# Substitutions in a minibinder against a CHAD domain-containing protein

The target was a CHAD domain-containing protein from Streptomycetaceae, possibly a single domain of a longer chain. Its site was a broad helical surface, with leucine-rich patches among acidic and basic side chains.

Target sequence: MTSGNPVQDRLDELDDQETSARLLLERTLRLAGRRLDHHRVTGPALRLAVRFHRRAEHAAAELDRCIAHLERTDGR

Starting binder, 85 residues in three helices: SRERARRFLRRASRRVRIILILVIIKKKRGFIEDVKEFIELMKELLAEAEDPDEEDIIEMERLVRQFEEIVKEMEETIEEILAML

This is the structural model for those sequences.
């Protein structure tokens, strides 16, 4: 019925929290683009959005590489 | 991916499990710092706005509070995970 893995439950919650923050970022950028549309707002906001995306891509790839490395060294 | 990590965590030795969890937390802390930087950018833009629409200011301030709450929740969740290790 319930999960017997509380660490996994907390990790899942952390992932959901990140997803919520990313959705909020998208809404915020749309509001800023419509209402405060000048280079002082859109430039820095765009650069930060690009950084968010780059970090997400790098984090996923790095995690996969870490898992592969640990698989080679674990249990032997 | 999330599912691959979960499968691996179930099978890994305790030492390896702890290492991977700490790597995951490090990545989440990086994201949290990016969000905090975005919050400060929003506050600066609000403080520098010329002739802003009051409804837009109110909505932007509400969004800032929502970001701050999510950051607090993520930090609390991280501390819960660390306490279980």
């Amino acid at each position: 019925m319930t999960s017997g893995n509380p660490v996994q439950d907390r990790l899942d919650e952390l992932d959901d929290q990140e997803t919520s923050a990313r959705l909020l970022l998208e809404r915020t950028l749309r509001l800023a683009g419509r209402r405060l549309d000048h280079h002082r707002v859109t430039g820095p906001a765009l650069r930060l959005a690009v950084r968010f995306h780059r970090r997400a891509e790098h984090a996923a790839a790095e995690l996969d590489r870490c898992i592969a490395h640990l698989e080679r060294t674990d249990g032997r | 991916s999330r599912e691959r990590a979960r499968r691996f965590l179930r099978r890994a030795s305790r030492r390896v499990r702890i290492i991977l969890i700490l790597v995951i937390i490090k990545k989440k802390r990086g994201f949290i710092e990016d969000v905090k930087e975005f919050i400060e950018l929003m506050k600066e833009l609000l403080a520098e706005a010329e002739d802003p629409d009051e409804e837009d200011i109110i909505e932007m301030e509400r969004l800032v509070r929502q970001f701050e709450e999510i950051v607090k929740e993520m930090e609390e969740t991280i501390e819960e995970i660390l306490a279980m290790l």

All structures and effects on binding described here came from computation rather than experiment. Each round made one substitution in the incumbent, the best design so far, and only improvements were carried forward.

## Round 1: E59I

The E59I variant brought no predicted gain or loss. On binder helix 3, glutamate and isoleucine both rested against target Leu31, suggesting that glutamate's carbon stem already supplied enough nonpolar contact.

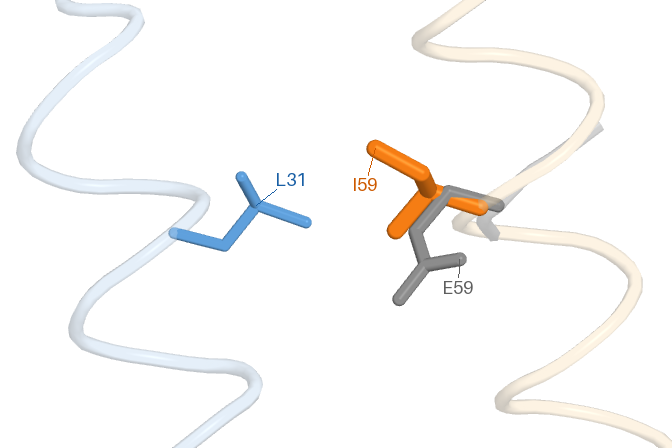
E59I beside target Leu31, with the old side chain gray, the new one orange and the target residue blue. The close-ups each come from a single predicted structure, whose polar contacts are dashed; the text counts only contacts that most of the models share.

## Round 2: R4A

Introducing R4A preserved the binder's predicted affinity. Arg4, on binder helix 1, had formed salt bridges with target Asp64 and Glu71 and leaned on Ile67, whereas alanine made no steady contact. Some distant contacts also disappeared, so the contacts did not explain the tie.

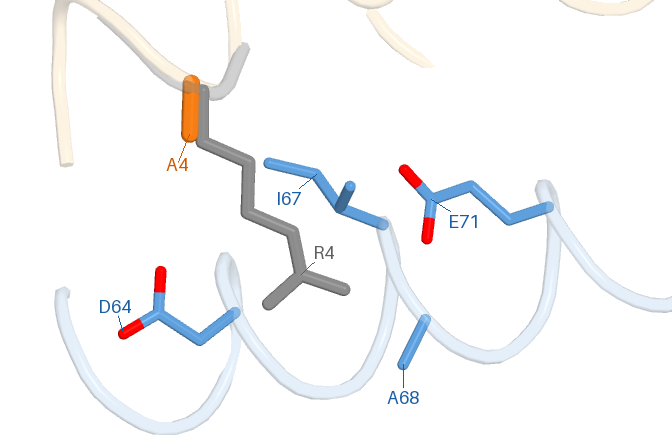
R4A with target Asp64, Ile67, Ala68 and Glu71.

## Round 3: K27N

The verdict on K27N was improved predicted binding, and the variant became the incumbent. Lys27, on binder helix 2, had touched target Ala59 and formed a salt bridge with Glu62. Asparagine kept only the Ala59 contact, while binder Lys26 took over the bridge. Binder Ala5 also reached target Leu63, and binder Ser1 lost a backbone hydrogen bond to target Asp64. The shorter, neutral side chain may have relieved competition between neighbouring lysines.

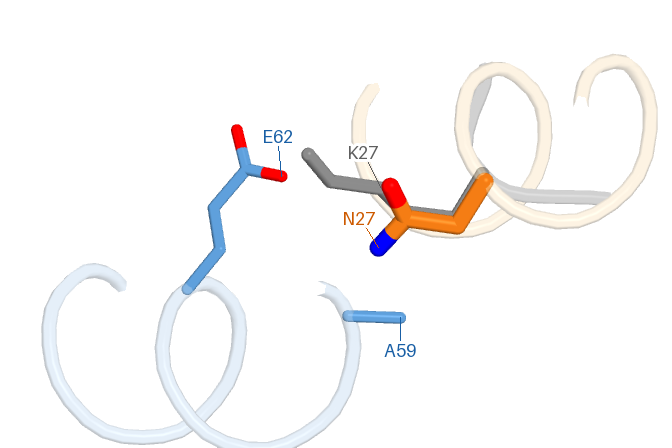
K27N with target Ala59 and Glu62.

## Round 4: R4N

Once R4N was made, the binder was predicted to grip about as tightly as the incumbent. Asparagine only grazed target Asp64 and Ile67, giving up arginine's salt bridges. Binder Arg11 paired with target Glu71 and may have compensated, although alanine had been tolerated without that help.

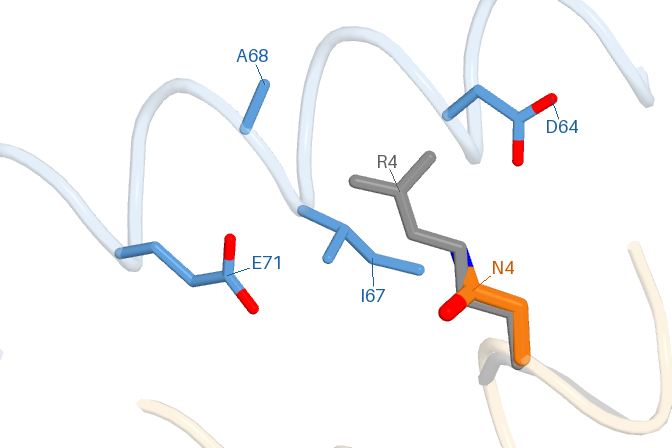
R4N with target Asp64, Ile67, Ala68 and Glu71.

## Round 5: E48Y

For the E48Y variant, the upshot was much the same predicted binding. Glu48, on binder helix 2, had formed a salt bridge with target Arg40, while tyrosine merely brushed target His38. The charge pair appeared dispensable, and the ring found little surface to cover.

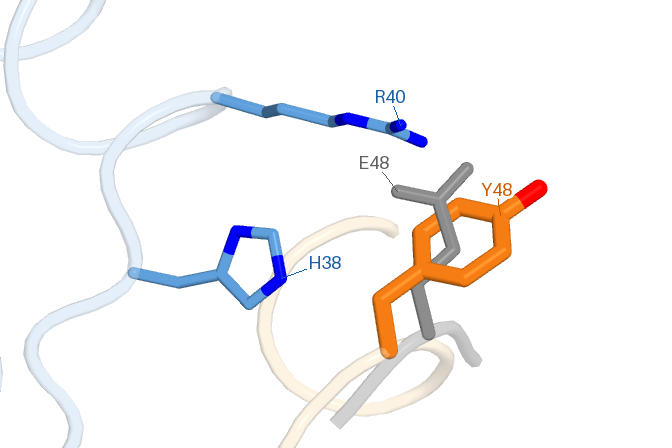
E48Y with target His38 and Arg40.

## Round 6: Q66R

After Q66R, computed affinity was about the same. Both side chains lay against target Leu24 from binder helix 3, and the added charge found no acidic partner on the target. Binder Arg6 gained contacts with target Leu11 and Asp15, without evident benefit.

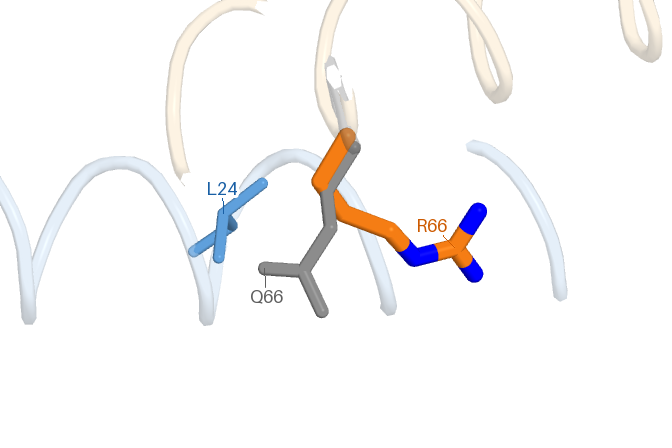
Q66R with target Leu24.

## Round 7: K26R

The K26R variant neither gained nor lost predicted affinity. Arginine preserved the salt bridge from binder helix 2 to target Glu62, so either positive group seemed adequate. Elsewhere, binder Arg6 paired with target Asp15, and binder Ile19 left target Leu70.

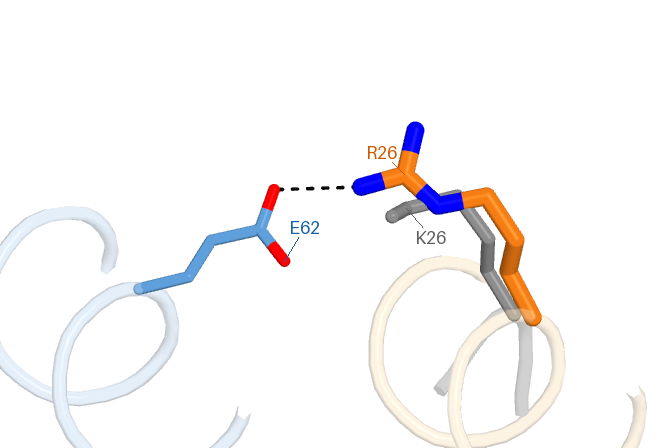
K26R with target Glu62.

## Round 8: E37D

Introducing E37D left modelled affinity level. Glu37, on binder helix 2, had touched target Leu48 and paired with Arg51. The shorter aspartate lost Leu48 but settled against Arg51 and retained the salt bridge, which probably made the shortening tolerable.

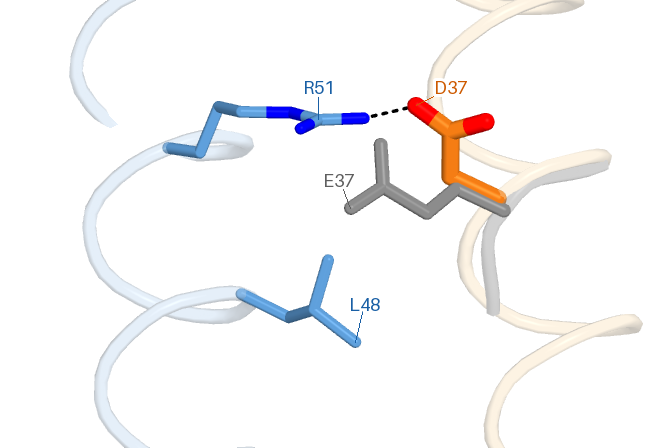
E37D with target Leu48 and Arg51.

## Round 9: M84L

The verdict on M84L was unchanged predicted binding. At the end of binder helix 3, methionine had covered target Pro6, Val7 and Arg10. Leucine no longer reached Arg10, but its nonpolar contact with Pro6 and Val7 apparently sufficed.

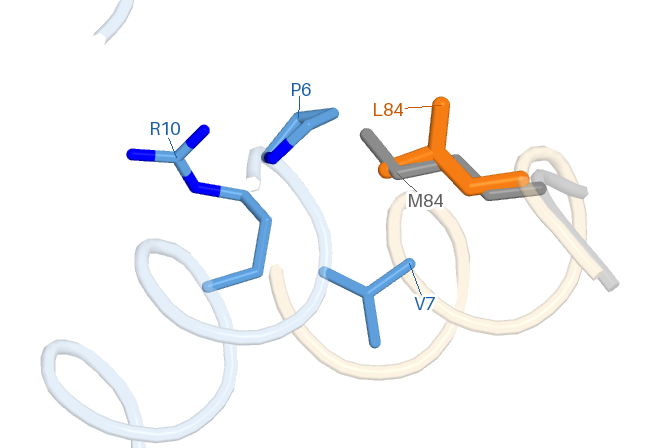
M84L with target Pro6, Val7 and Arg10.

## Round 10: A49V

With A49V in place, the expected grip matched the incumbent's. Ala49, in a binder loop, had no lasting target contact, and valine only skimmed target Leu36. The added bulk probably sat too far away to bury much surface.

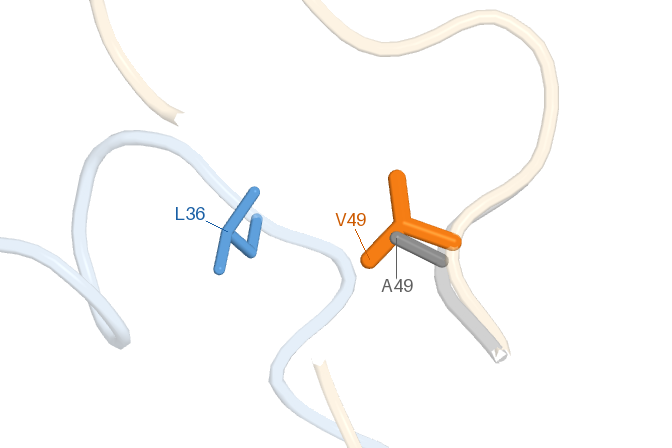
A49V with target Leu36.

## Round 11: Q66L

The Q66L variant came out with about the same predicted binding. Leucine met target Leu24, as glutamine and arginine had. That contact seemed to need only a stretch of carbon chain, whatever the polarity of its tip.

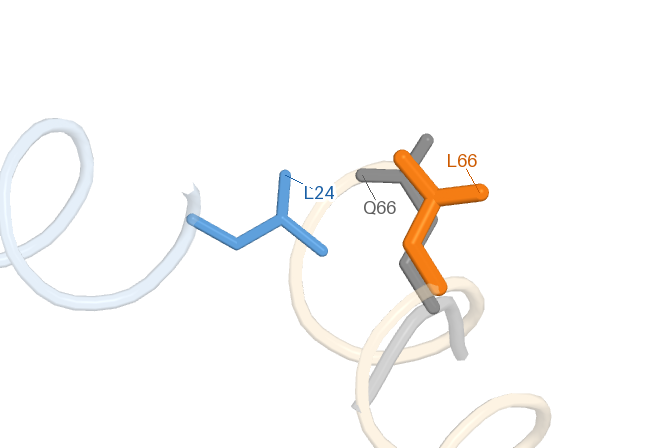
Q66L with target Leu24.

## Round 12: S1Y

After S1Y, predicted affinity was lower, and the substitution was dropped. The binder's N-terminal serine had lightly touched target Ala60, Leu63 and Asp64. Tyrosine settled onto Leu63, while binder Ala5 and Leu20 lost contact with it. Displacing Leu20 was the likelier cost, since the Ala5 contact had also vanished in earlier ties.

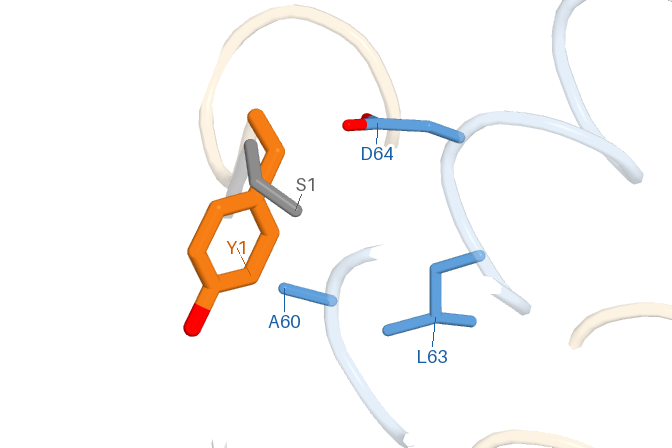
S1Y with target Ala60, Leu63 and Asp64.

## Round 13: V23K

The V23K variant showed no computed gain or loss. Val23, on binder helix 2, had made glancing contact with target Glu62 and Cys66. Lysine formed a salt bridge with Glu62 as binder Lys26 lost its own, apparently an even exchange.

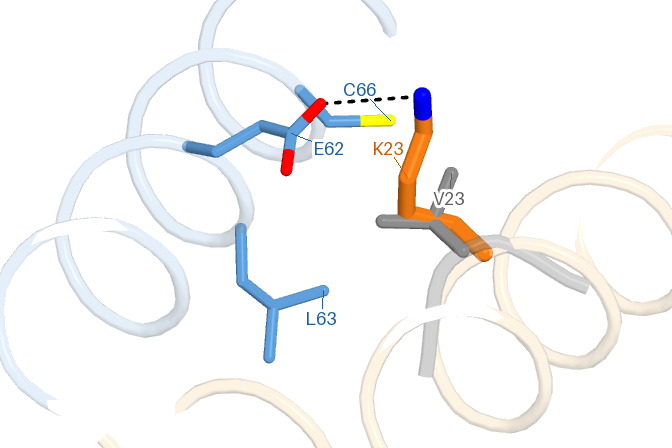
V23K with target Glu62, Leu63 and Cys66.

## Round 14: E48Q

Introducing E48Q maintained predicted affinity. Glutamine, similar in size but neutral, lost the salt bridge to target Arg40 and made no steady contact. Together with the tyrosine result, this suggested that the bridge contributed little.

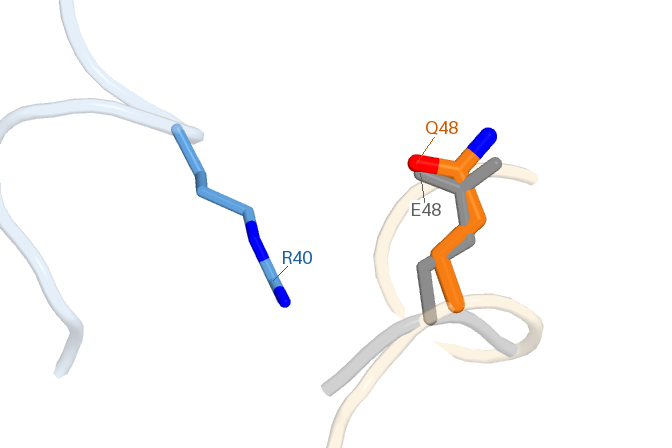
E48Q with target Arg40.

## Round 15: L20A

The verdict on L20A was reduced predicted binding, so the incumbent stayed. Leu20, on binder helix 2, had nestled against target Leu63, Cys66 and Ile67, whereas alanine scarcely reached Leu63. Binder Arg4 and Ala5 also lost contacts with this patch. As with S1Y, the likely cost was losing leucine's cover of a hydrophobic surface.

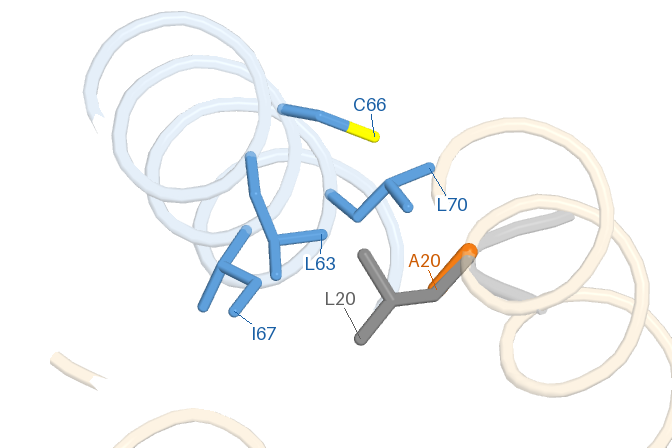
L20A with target Leu63, Cys66, Ile67 and Leu70.

## Round 16: E73R

Once E73R was made, the modelled grip was about as tight as the incumbent's. On binder helix 3, both side chains only grazed target Gln17, probably too marginal a contact for the charge reversal to matter.

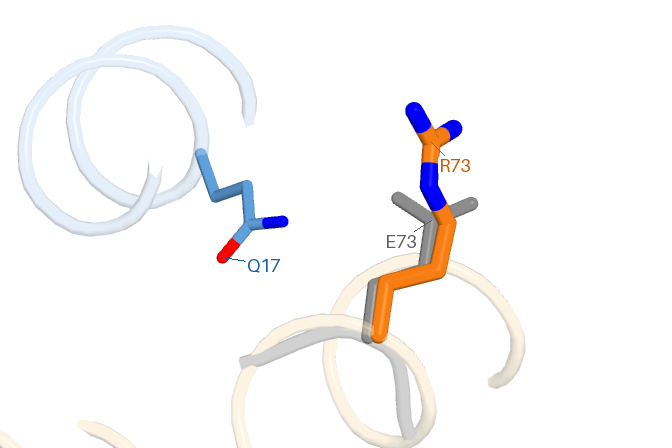
E73R with target Gln17.

## Round 17: V16S

For the V16S variant, the upshot was better predicted binding, and it became the incumbent. Val16, on binder helix 2, had rested against target Leu70 and Asp74. Serine kept the Leu70 contact and hydrogen-bonded to Asp74. A hydroxyl probably suited that carboxylate better than valine's methyl groups, which can exclude water without replacing its hydrogen bonds.

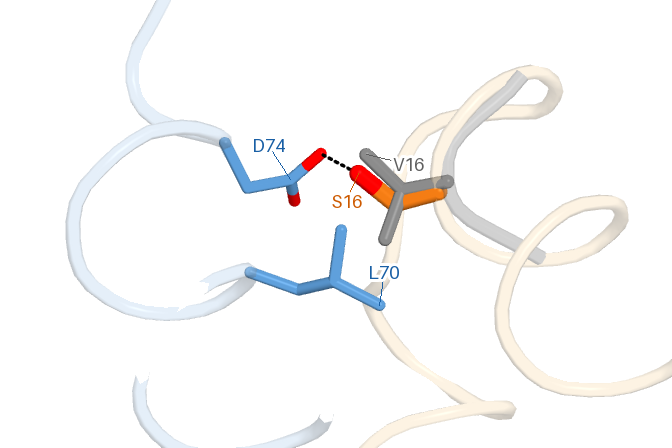
V16S with target Leu70 and Asp74.

## The best design

The best design carried K27N and V16S and was predicted to bind far better than the start.

Final sequence: SRERARRFLRRASRRSRIILILVIIKNKRGFIEDVKEFIELMKELLAEAEDPDEEDIIEMERLVRQFEEIVKEMEETIEEILAML

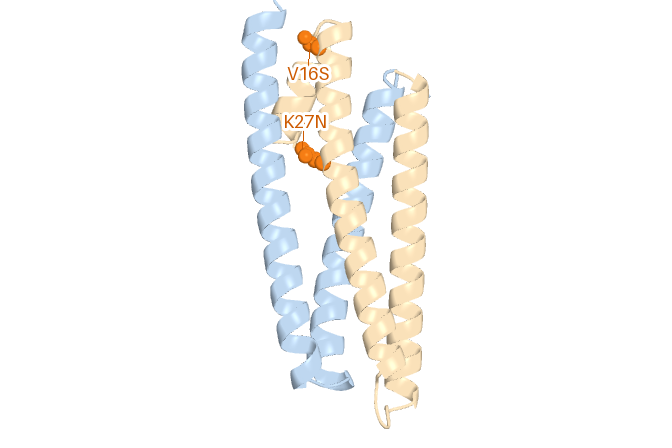
The final complex, with the target pale blue, the binder pale orange, and the V16S and K27N side chains as orange spheres.

## What this target wants from a binder

The predictions favored a substantial hydrophobic side chain at binder position 20, where leucine covered target Leu63, Cys66 and Ile67. On either side along that helix, they favored compact polar residues: serine at 16 for target Asp74, and asparagine at 27 beside target Ala59, with a nearby lysine or arginine serving target Glu62.

Much of the remaining modelled interface was never varied. Binder Phe31, Phe38, Leu63 and Phe67 covered a largely nonpolar surface including target Leu24, Leu25, Thr28, Leu48 and Phe52. Binder Met74, Ile78 and Ile81 covered target Leu11 and Leu14. Binder Lys28 paired with target Asp15 and Glu18, and binder Asp34 with target Arg51 and Arg55.

The predictions disfavored trimming binder Leu20 to alanine or crowding it with a bulky N-terminal residue. Salt bridges from binder positions 4 and 48 appeared individually optional, and extra hydrophobicity at 49, 59 or 66 brought no predicted benefit.